The target is a bacterial multi-ubiquitin domain-containing protein, possibly just one domain of it. Its site is a patch of strands and loops, and the binder is an antibody Fv, made of a heavy-chain and a light-chain variable domain.

Target sequence: MAKDIITYFVDGEEQTTEEHKLTVAQILENAGFTPATDYILTRQNGHHDFTDYNQEVPLRNGEKFTTRFIGVTPTSWVK

Starting design: VH: QVQLQQPGAELVKPGASVKLSCKASGYITDGVLIHWVKQRPGHGLEWIGEINLSNGKTNYNEKIQKKATLTADKSSSTAFMQLSSLTSEDSAVYYCARDLGDDYFDVWGAGTTVTVSS VL: DILLTQSPAILSVSPGERVSFSCRASQSVSFFLHWYQQRTNGSPRLLIKYADELASGIPSRFSGSGSGTDFTLSINSVESEDIANYYCQQSDNYPWTFGSGTKLEIK

Co-folded model of the target and the binder:
Amino acid sequence: MAKDIITYFVDGEEQTTEEHKLTVAQILENAGFTPATDYILTRQNGHHDFTDYNQEVPLRNGEKFTTRFIGVTPTSWVK
Amino acid sequence: QVQLQQPGAELVKPGASVKLSCKASGYITDGVLIHWVKQRPGHGLEWIGEINLSNGKTNYNEKIQKKATLTADKSSSTAFMQLSSLTSEDSAVYYCARDLGDDYFDVWGAGTTVTVSS
Amino acid sequence: DILLTQSPAILSVSPGERVSFSCRASQSVSFFLHWYQQRTNGSPRLLIKYADELASGIPSRFSGSGSGTDFTLSINSVESEDIANYYCQQSDNYPWTFGSGTKLEIK
Repeated sequence: MAKDIITYFVDGEEQTTEEHKLTVAQILENAGFTPATDYILTRQNGHHDFTDYNQEVPLRNGEKFTTRFIGVTPTSWVK
Repeated sequence: QVQLQQPGAELVKPGASVKLSCKASGYITDGVLIHWVKQRPGHGLEWIGEINLSNGKTNYNEKIQKKATLTADKSSSTAFMQLSSLTSEDSAVYYCARDLGDDYFDVWGAGTTVTVSS
Repeated sequence: DILLTQSPAILSVSPGERVSFSCRASQSVSFFLHWYQQRTNGSPRLLIKYADELASGIPSRFSGSGSGTDFTLSINSVESEDIANYYCQQSDNYPWTFGSGTKLEIK
């Protein structure tokens, strides 16, 4: 059985996968948000904030996510 | 273990309102959705709507005449459903159920039996 | 709205028999189809998520299959504690909907 390509979006940027589910950490890191624990992933449908980075999230075509930074900004960054 | 605590019964008069509570215990403050489901004898299960306990955002079943208003108190981890303008058609068991953002109900409350007496 | 049709309304089987419950969706719900058990005077309990994944704590005699529009819940050897109503539920599209239910009786 051929695998479908699923297209979803993180902060408006297109992502693709052949998997029906990805962990929260995978969704964040595949979109370039590393380490995943510095970010909160939110699914826009239902406005769901994910708190367990190992939770598997089911994906449907057109799924939209946003991110929010919750990490610590290094103090040396501001020099 | 996670539990959703609901009062067992409410007896109300036609035309009145009732506010049902669903308190989440043992737990989680972020990203949790509380859904509400109506069950009348002979009518199966009907999805009423959902609320995000963290930000108060709601989504309602638009097919059903709007009877319900969902609210949440994040500090007490409690969701509320107010049912207004009650008729005998609103007599039912009302469940709350937890969704961790993965689109199924992993925990259900015991349900509140609402009886609207004429 | 996606209509979920469960048939038959009542299944009556002997202990130890295999039983299957049918759920058909009016349009594809992909794998976003979940099964719940509700015993008399009880609240629903999750059995199967995403068509075929056994929920935590559920006995292995329960299984699920299907995708798209046709889904099946099976019990490979029915026990007396399995007397209940069984509901399918889709979460592919809002509003989320439930099937009408199938009651399992033991002869």

Numbering runs sequentially along each chain and follows no antibody scheme. The target's site offers positive charges at K21, R43 and R60, a polar stretch from N45 to H48, and rings to rest against, including H20 and P58. Every structure and binding change here is a computed prediction, with nothing measured. Each round starts from the best design so far, and only improvements are carried forward.

In the first round, D to N at heavy-chain position 102 appears to have no effect on predicted binding. In this third heavy-chain loop, the aspartate only grazes target R43, Q55, E56 and P58, and the asparagine grazes the last three. A charge so loosely engaged probably contributes little. D102 stays.

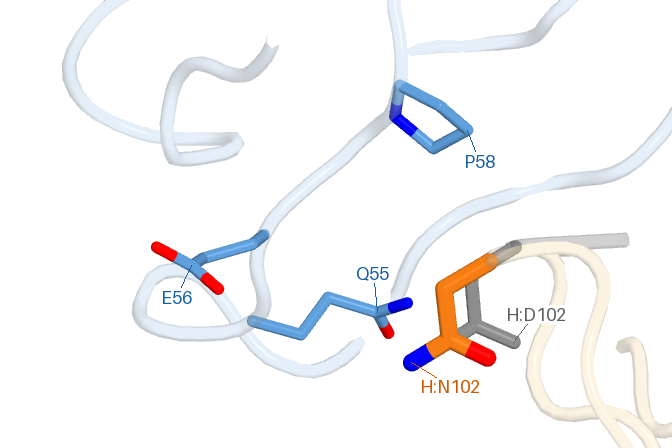
Heavy-chain D to N at position 102, with the old side chain in gray, the new one in orange and target Q55, E56 and P58 in blue. Throughout, dashed lines are the polar contacts of just the one model drawn; the text goes by what most predictions agree on, which may be fewer bonds.

As far as predicted binding goes, Y to R at light-chain position 50 is highly detrimental. The tyrosine, in the second light-chain loop, lies against target K21 and P58. With arginine, the complex cannot be modelled with confidence, so there are no new contacts to read. Plausibly, the swap both removes a useful ring and puts a positive charge beside the target's lysine. Y50 stays.

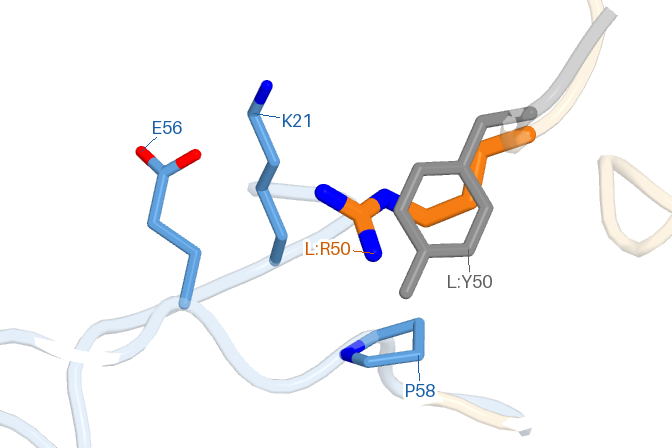
Light-chain Y to R at position 50, with target K21, E56 and P58.

The next swap, F to L at light-chain position 32, seems to help modelled binding. The phenylalanine, in the first light-chain loop, touches target P58 and R60. Leucine keeps only the P58 contact, while heavy-chain D103 now also settles against that proline. The smaller hydrophobic side chain may let the neighboring loops fit more closely. L32 is carried forward.

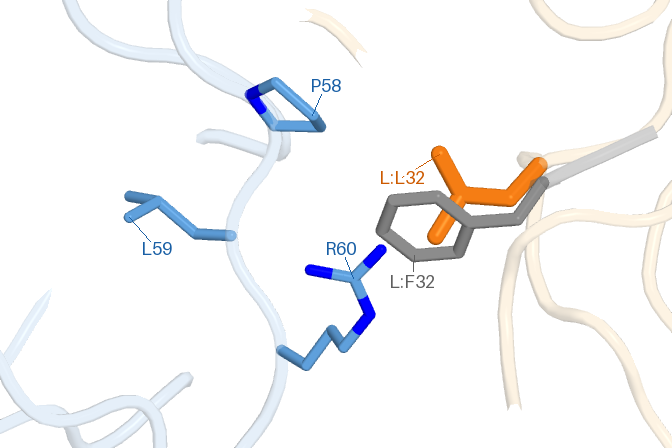
Light-chain F to L at position 32, with target P58, L59 and R60.

With D to E at heavy-chain position 99, binding is predicted to be stronger than in the best design so far. The aspartate, at the start of the third heavy-chain loop, has no lasting contact with the target. Glutamate carries the same charge one carbon farther out and forms a salt bridge with target R43, the likely source of the gain. Elsewhere, heavy-chain L33 meets target G46 and light-chain L32 leaves target P58. E99 is carried forward.

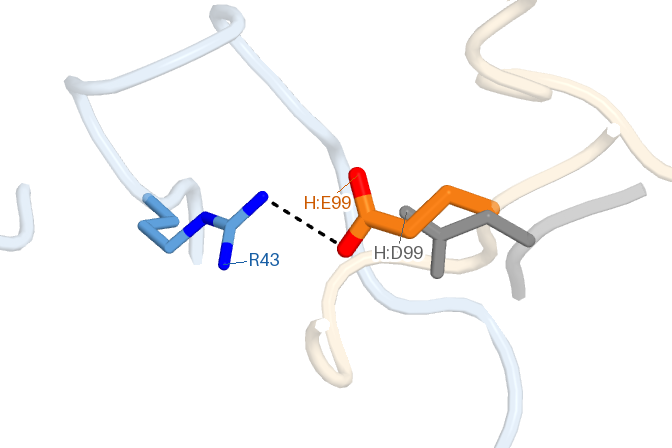
Heavy-chain D to E at position 99, with target R43.

Consider two light-chain swaps together, F to D at position 31 and Y to R at position 50. Relative to the best design so far, expected affinity is sharply lowered. Both original rings rest on target K21 and P58, and light-chain F31 also reaches target H20. The variant yields no reliable model of the complex. Since the arginine is already very damaging alone, this round cannot tell us what the aspartate does. Neither swap is kept.

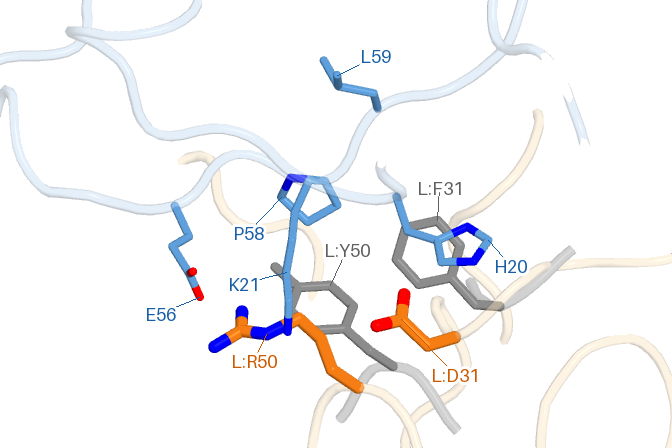
Light-chain F to D at position 31 and Y to R at position 50, with target H20, K21, E56, P58 and L59.

For S to D at light-chain position 91, predicted affinity declines. The serine, in the third light-chain loop, hydrogen-bonds to target R60 through its backbone. Aspartate keeps that bond and adds a salt bridge to the same arginine, so the contacts do not explain the decline. One possibility is that stripping water from another acid here costs more than the bridge returns. S91 stays.

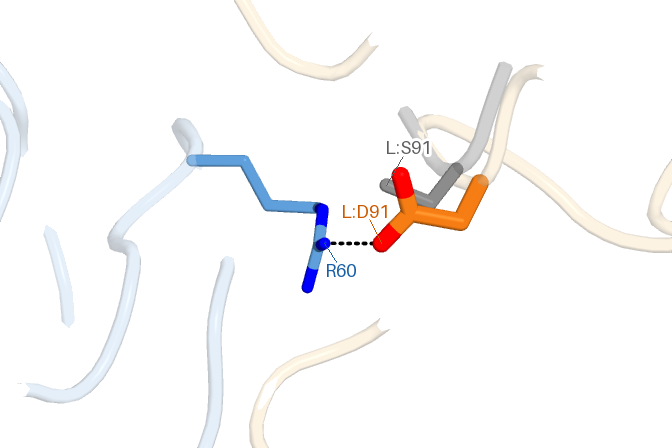
Light-chain S to D at position 91, with target R60.

D to N at heavy-chain position 103 appears to impair modelled binding. The aspartate forms salt bridges with target R43 and R60 and leans on P58. Asparagine, similar in shape but uncharged, retains only the proline contact. Heavy-chain E99 also loses its bridge to target R43, although light-chain L32 regains target P58. The comparison suggests that the charge itself matters here, and D103 stays.

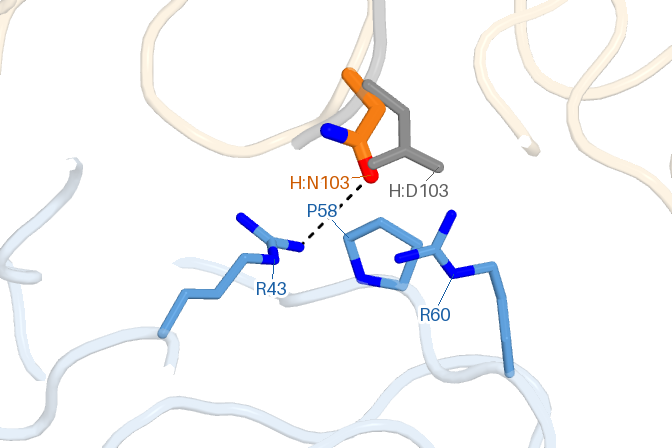
Heavy-chain D to N at position 103, with target R43, P58 and R60.

In terms of computed binding, Y to L at light-chain position 94 is neutral. The tyrosine, in the third light-chain loop, sits against target N45, which leucine only brushes. Meanwhile heavy-chain N59 gains a hydrogen bond to that same asparagine, perhaps making up the difference. Y94 stays.

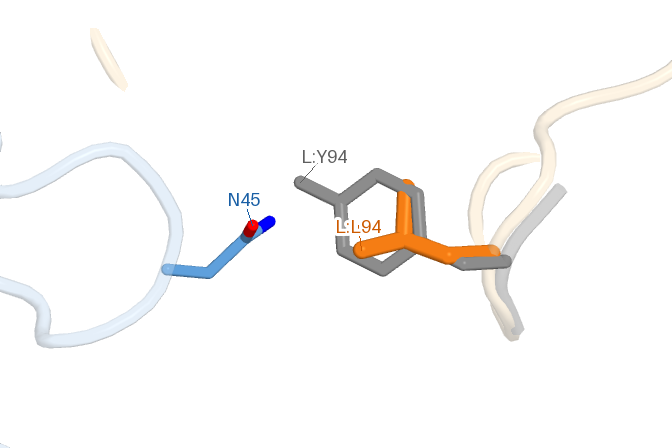
Light-chain Y to L at position 94, with target N45.

A pair of heavy-chain swaps, K to Y at position 57 and F to L at position 105, seems to help predicted binding. In the second loop, the lysine touches target H47, whereas the broad tyrosine ring covers both G46 and H47. Position 105, in the third loop, makes no consistent target contact with either side chain. Elsewhere, light-chain L32 returns to target P58 and light-chain D92 recovers a salt bridge with target R60. The tyrosine offers the more visible explanation, but the leucine could act indirectly, and neither is tested alone. Both are carried forward.

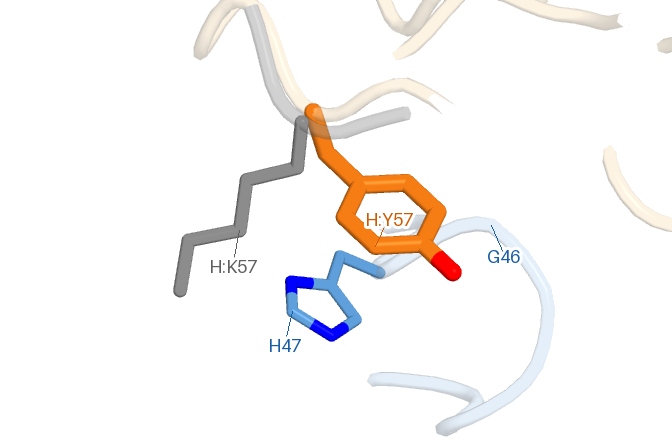
Heavy-chain K to Y at position 57, with target G46 and H47.

With G to S at heavy-chain position 101, binding is expected to be about as strong as in the best design so far. The glycine backbone hydrogen-bonds to target R43. Serine preserves this, adds its own hydrogen bond to the arginine, and touches target H48 and F50. In exchange, heavy-chain L33 and L100 lose their contacts with target H48, and heavy-chain E99 loses its salt bridge. Gains and losses seem to cancel, so G101 stays.

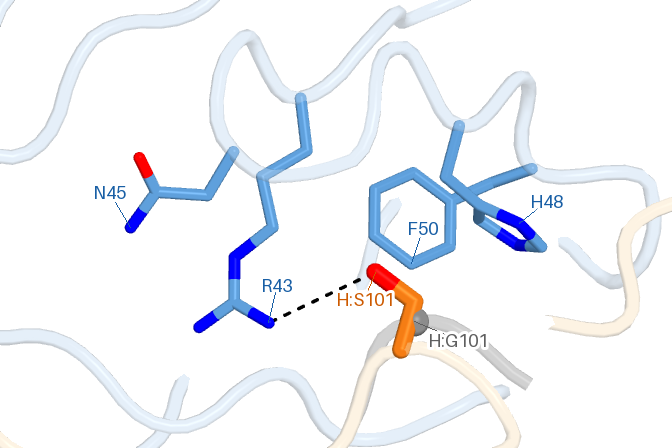
Heavy-chain G to S at position 101, with target R43, N45, H48 and F50.

Now consider G to Q at the same heavy-chain position. Predicted affinity is greatly lowered. Glutamine keeps the backbone bond to target R43 and presses against H48. However, hydrogen bonds from heavy-chain G31 to target H48 and from heavy-chain N52 to target H47 disappear, as does the heavy-chain E99 bridge. The longer side chain probably wedges the surrounding contacts apart, and it is not kept.

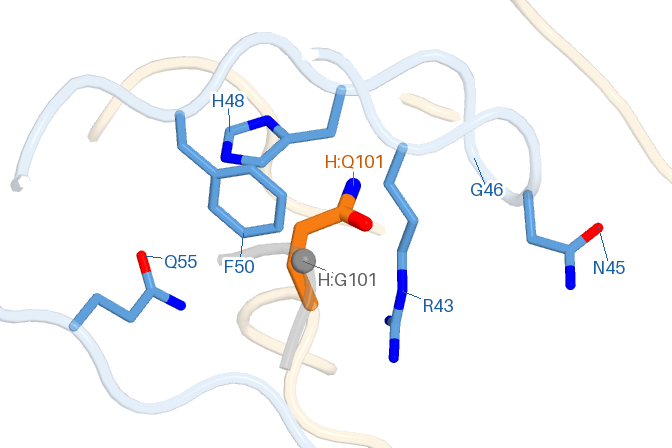
Heavy-chain G to Q at position 101, with target R43, N45, G46, H48, F50 and Q55.

For N to L at heavy-chain position 52 together with F to M at light-chain position 31, computed affinity declines steeply. The asparagine hydrogen-bonds to the target backbone at G46 and H47. A leucine side chain cannot do this and rests on target H48 instead. The methionine holds target H20 but gives up the ring's contacts with K21 and P58. Nearby, heavy-chain L33 loses target G46, and heavy-chain N55 and Y57 lose target H47, though the tyrosine gains a hydrogen bond to target N45. Either swap could be responsible, and both are dropped.

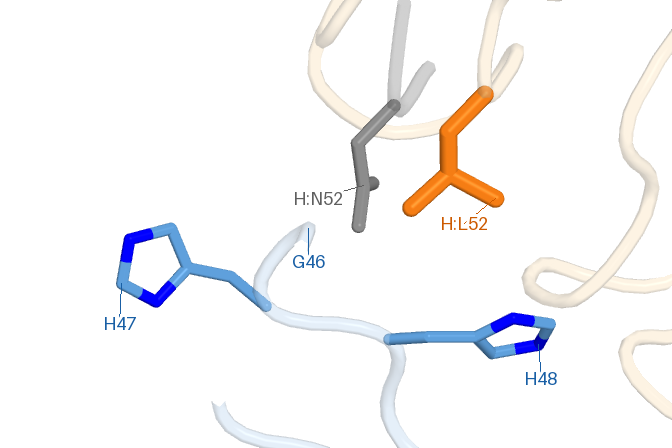
Heavy-chain N to L at position 52, with target G46, H47 and H48.

F to E at light-chain position 31 appears to impair predicted binding severely. Of the ring's partners, target H20, K21 and P58, glutamate retains only H20, and it forms no salt bridge with the lysine. The disturbance spreads: heavy-chain E99 and D103 both lose target R43, and heavy-chain L33 loses target G46. This round isolates position 31 and suggests that its flat hydrophobic surface helps seat the whole binder. F31 stays.

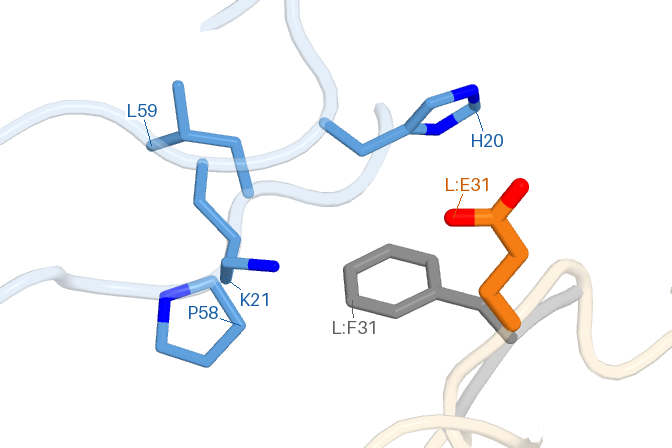
Light-chain F to E at position 31, with target H20, K21, P58 and L59.

As far as modelled binding goes, G to K at heavy-chain position 101 is strongly detrimental. Lysine keeps the backbone bond to target R43, lies along H48, D49 and F50, and hydrogen-bonds to the D49 backbone. Yet heavy-chain G31 and L100 lose their backbone bonds to target H48, and heavy-chain L33 leaves target G46. As with glutamine, a long side chain seems to make its contacts at its neighbors' expense, a cost that the small serine can offset. G101 stays.

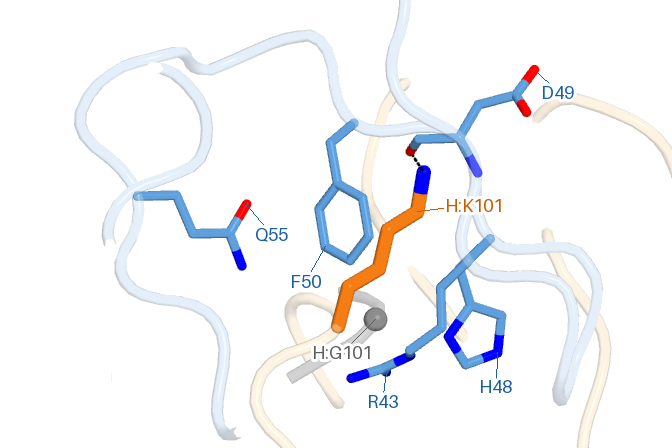
Heavy-chain G to K at position 101, with target R43, H48, D49, F50 and Q55.

Y to W at light-chain position 50 seems not to matter for predicted binding. Tryptophan covers target K21 and P58 as tyrosine does and extends to E56, while heavy-chain E99 loses its bridge to target R43. Set beside the arginine result, this suggests that the position wants an aromatic face and gains nothing from a larger one. Y50 stays.

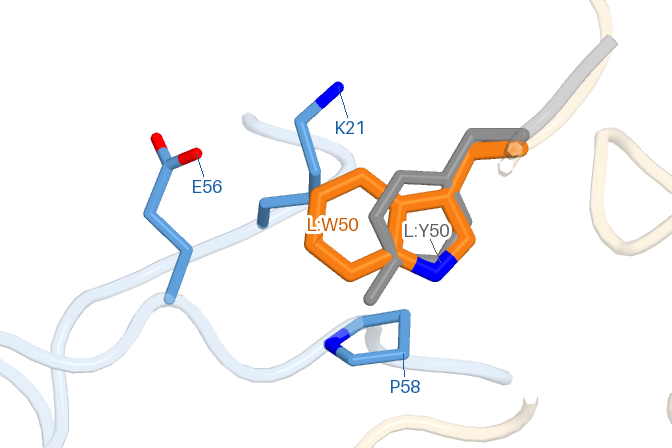
Light-chain Y to W at position 50, with target K21, E56 and P58.

The best design overall carries F to L at light-chain position 32 and, on the heavy chain, K to Y at 57, D to E at 99 and F to L at 105. It is predicted to bind far better than the starting design, and its interface is modelled with confidence.

Final design: VH: QVQLQQPGAELVKPGASVKLSCKASGYITDGVLIHWVKQRPGHGLEWIGEINLSNGYTNYNEKIQKKATLTADKSSSTAFMQLSSLTSEDSAVYYCARELGDDYLDVWGAGTTVTVSS VL: DILLTQSPAILSVSPGERVSFSCRASQSVSFLLHWYQQRTNGSPRLLIKYADELASGIPSRFSGSGSGTDFTLSINSVESEDIANYYCQQSDNYPWTFGSGTKLEIK

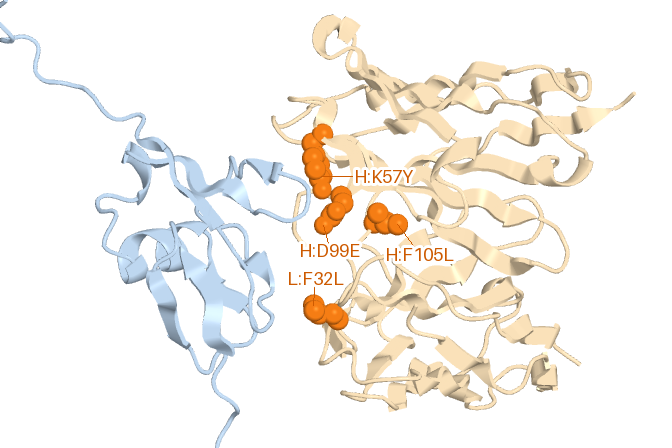
The whole final complex, with the target in pale blue, the binder in pale orange and side chains that differ from the start as orange spheres.

What does this target want from a binder? Around target R43 and R60, the predictions favor well-placed acids: heavy-chain D103 and the longer E99, alongside light-chain D92. Over target K21 and P58, they favor aromatic rings, F at light-chain 31 and Y or W at light-chain 50, with the smaller leucine at light-chain 32. Along target G46 and H47, the favored design has a hydrogen-bonding N at heavy-chain 52 and a Y at heavy-chain 57, though the evidence for each comes only from paired swaps. Heavy-chain 101 does best when small, as G or S.

The predictions argue against long side chains at heavy-chain 101, charges in place of the light-chain rings at 31 and 50, removing the charge at heavy-chain 103, and adding an acid at light-chain 91, even though it forms a salt bridge.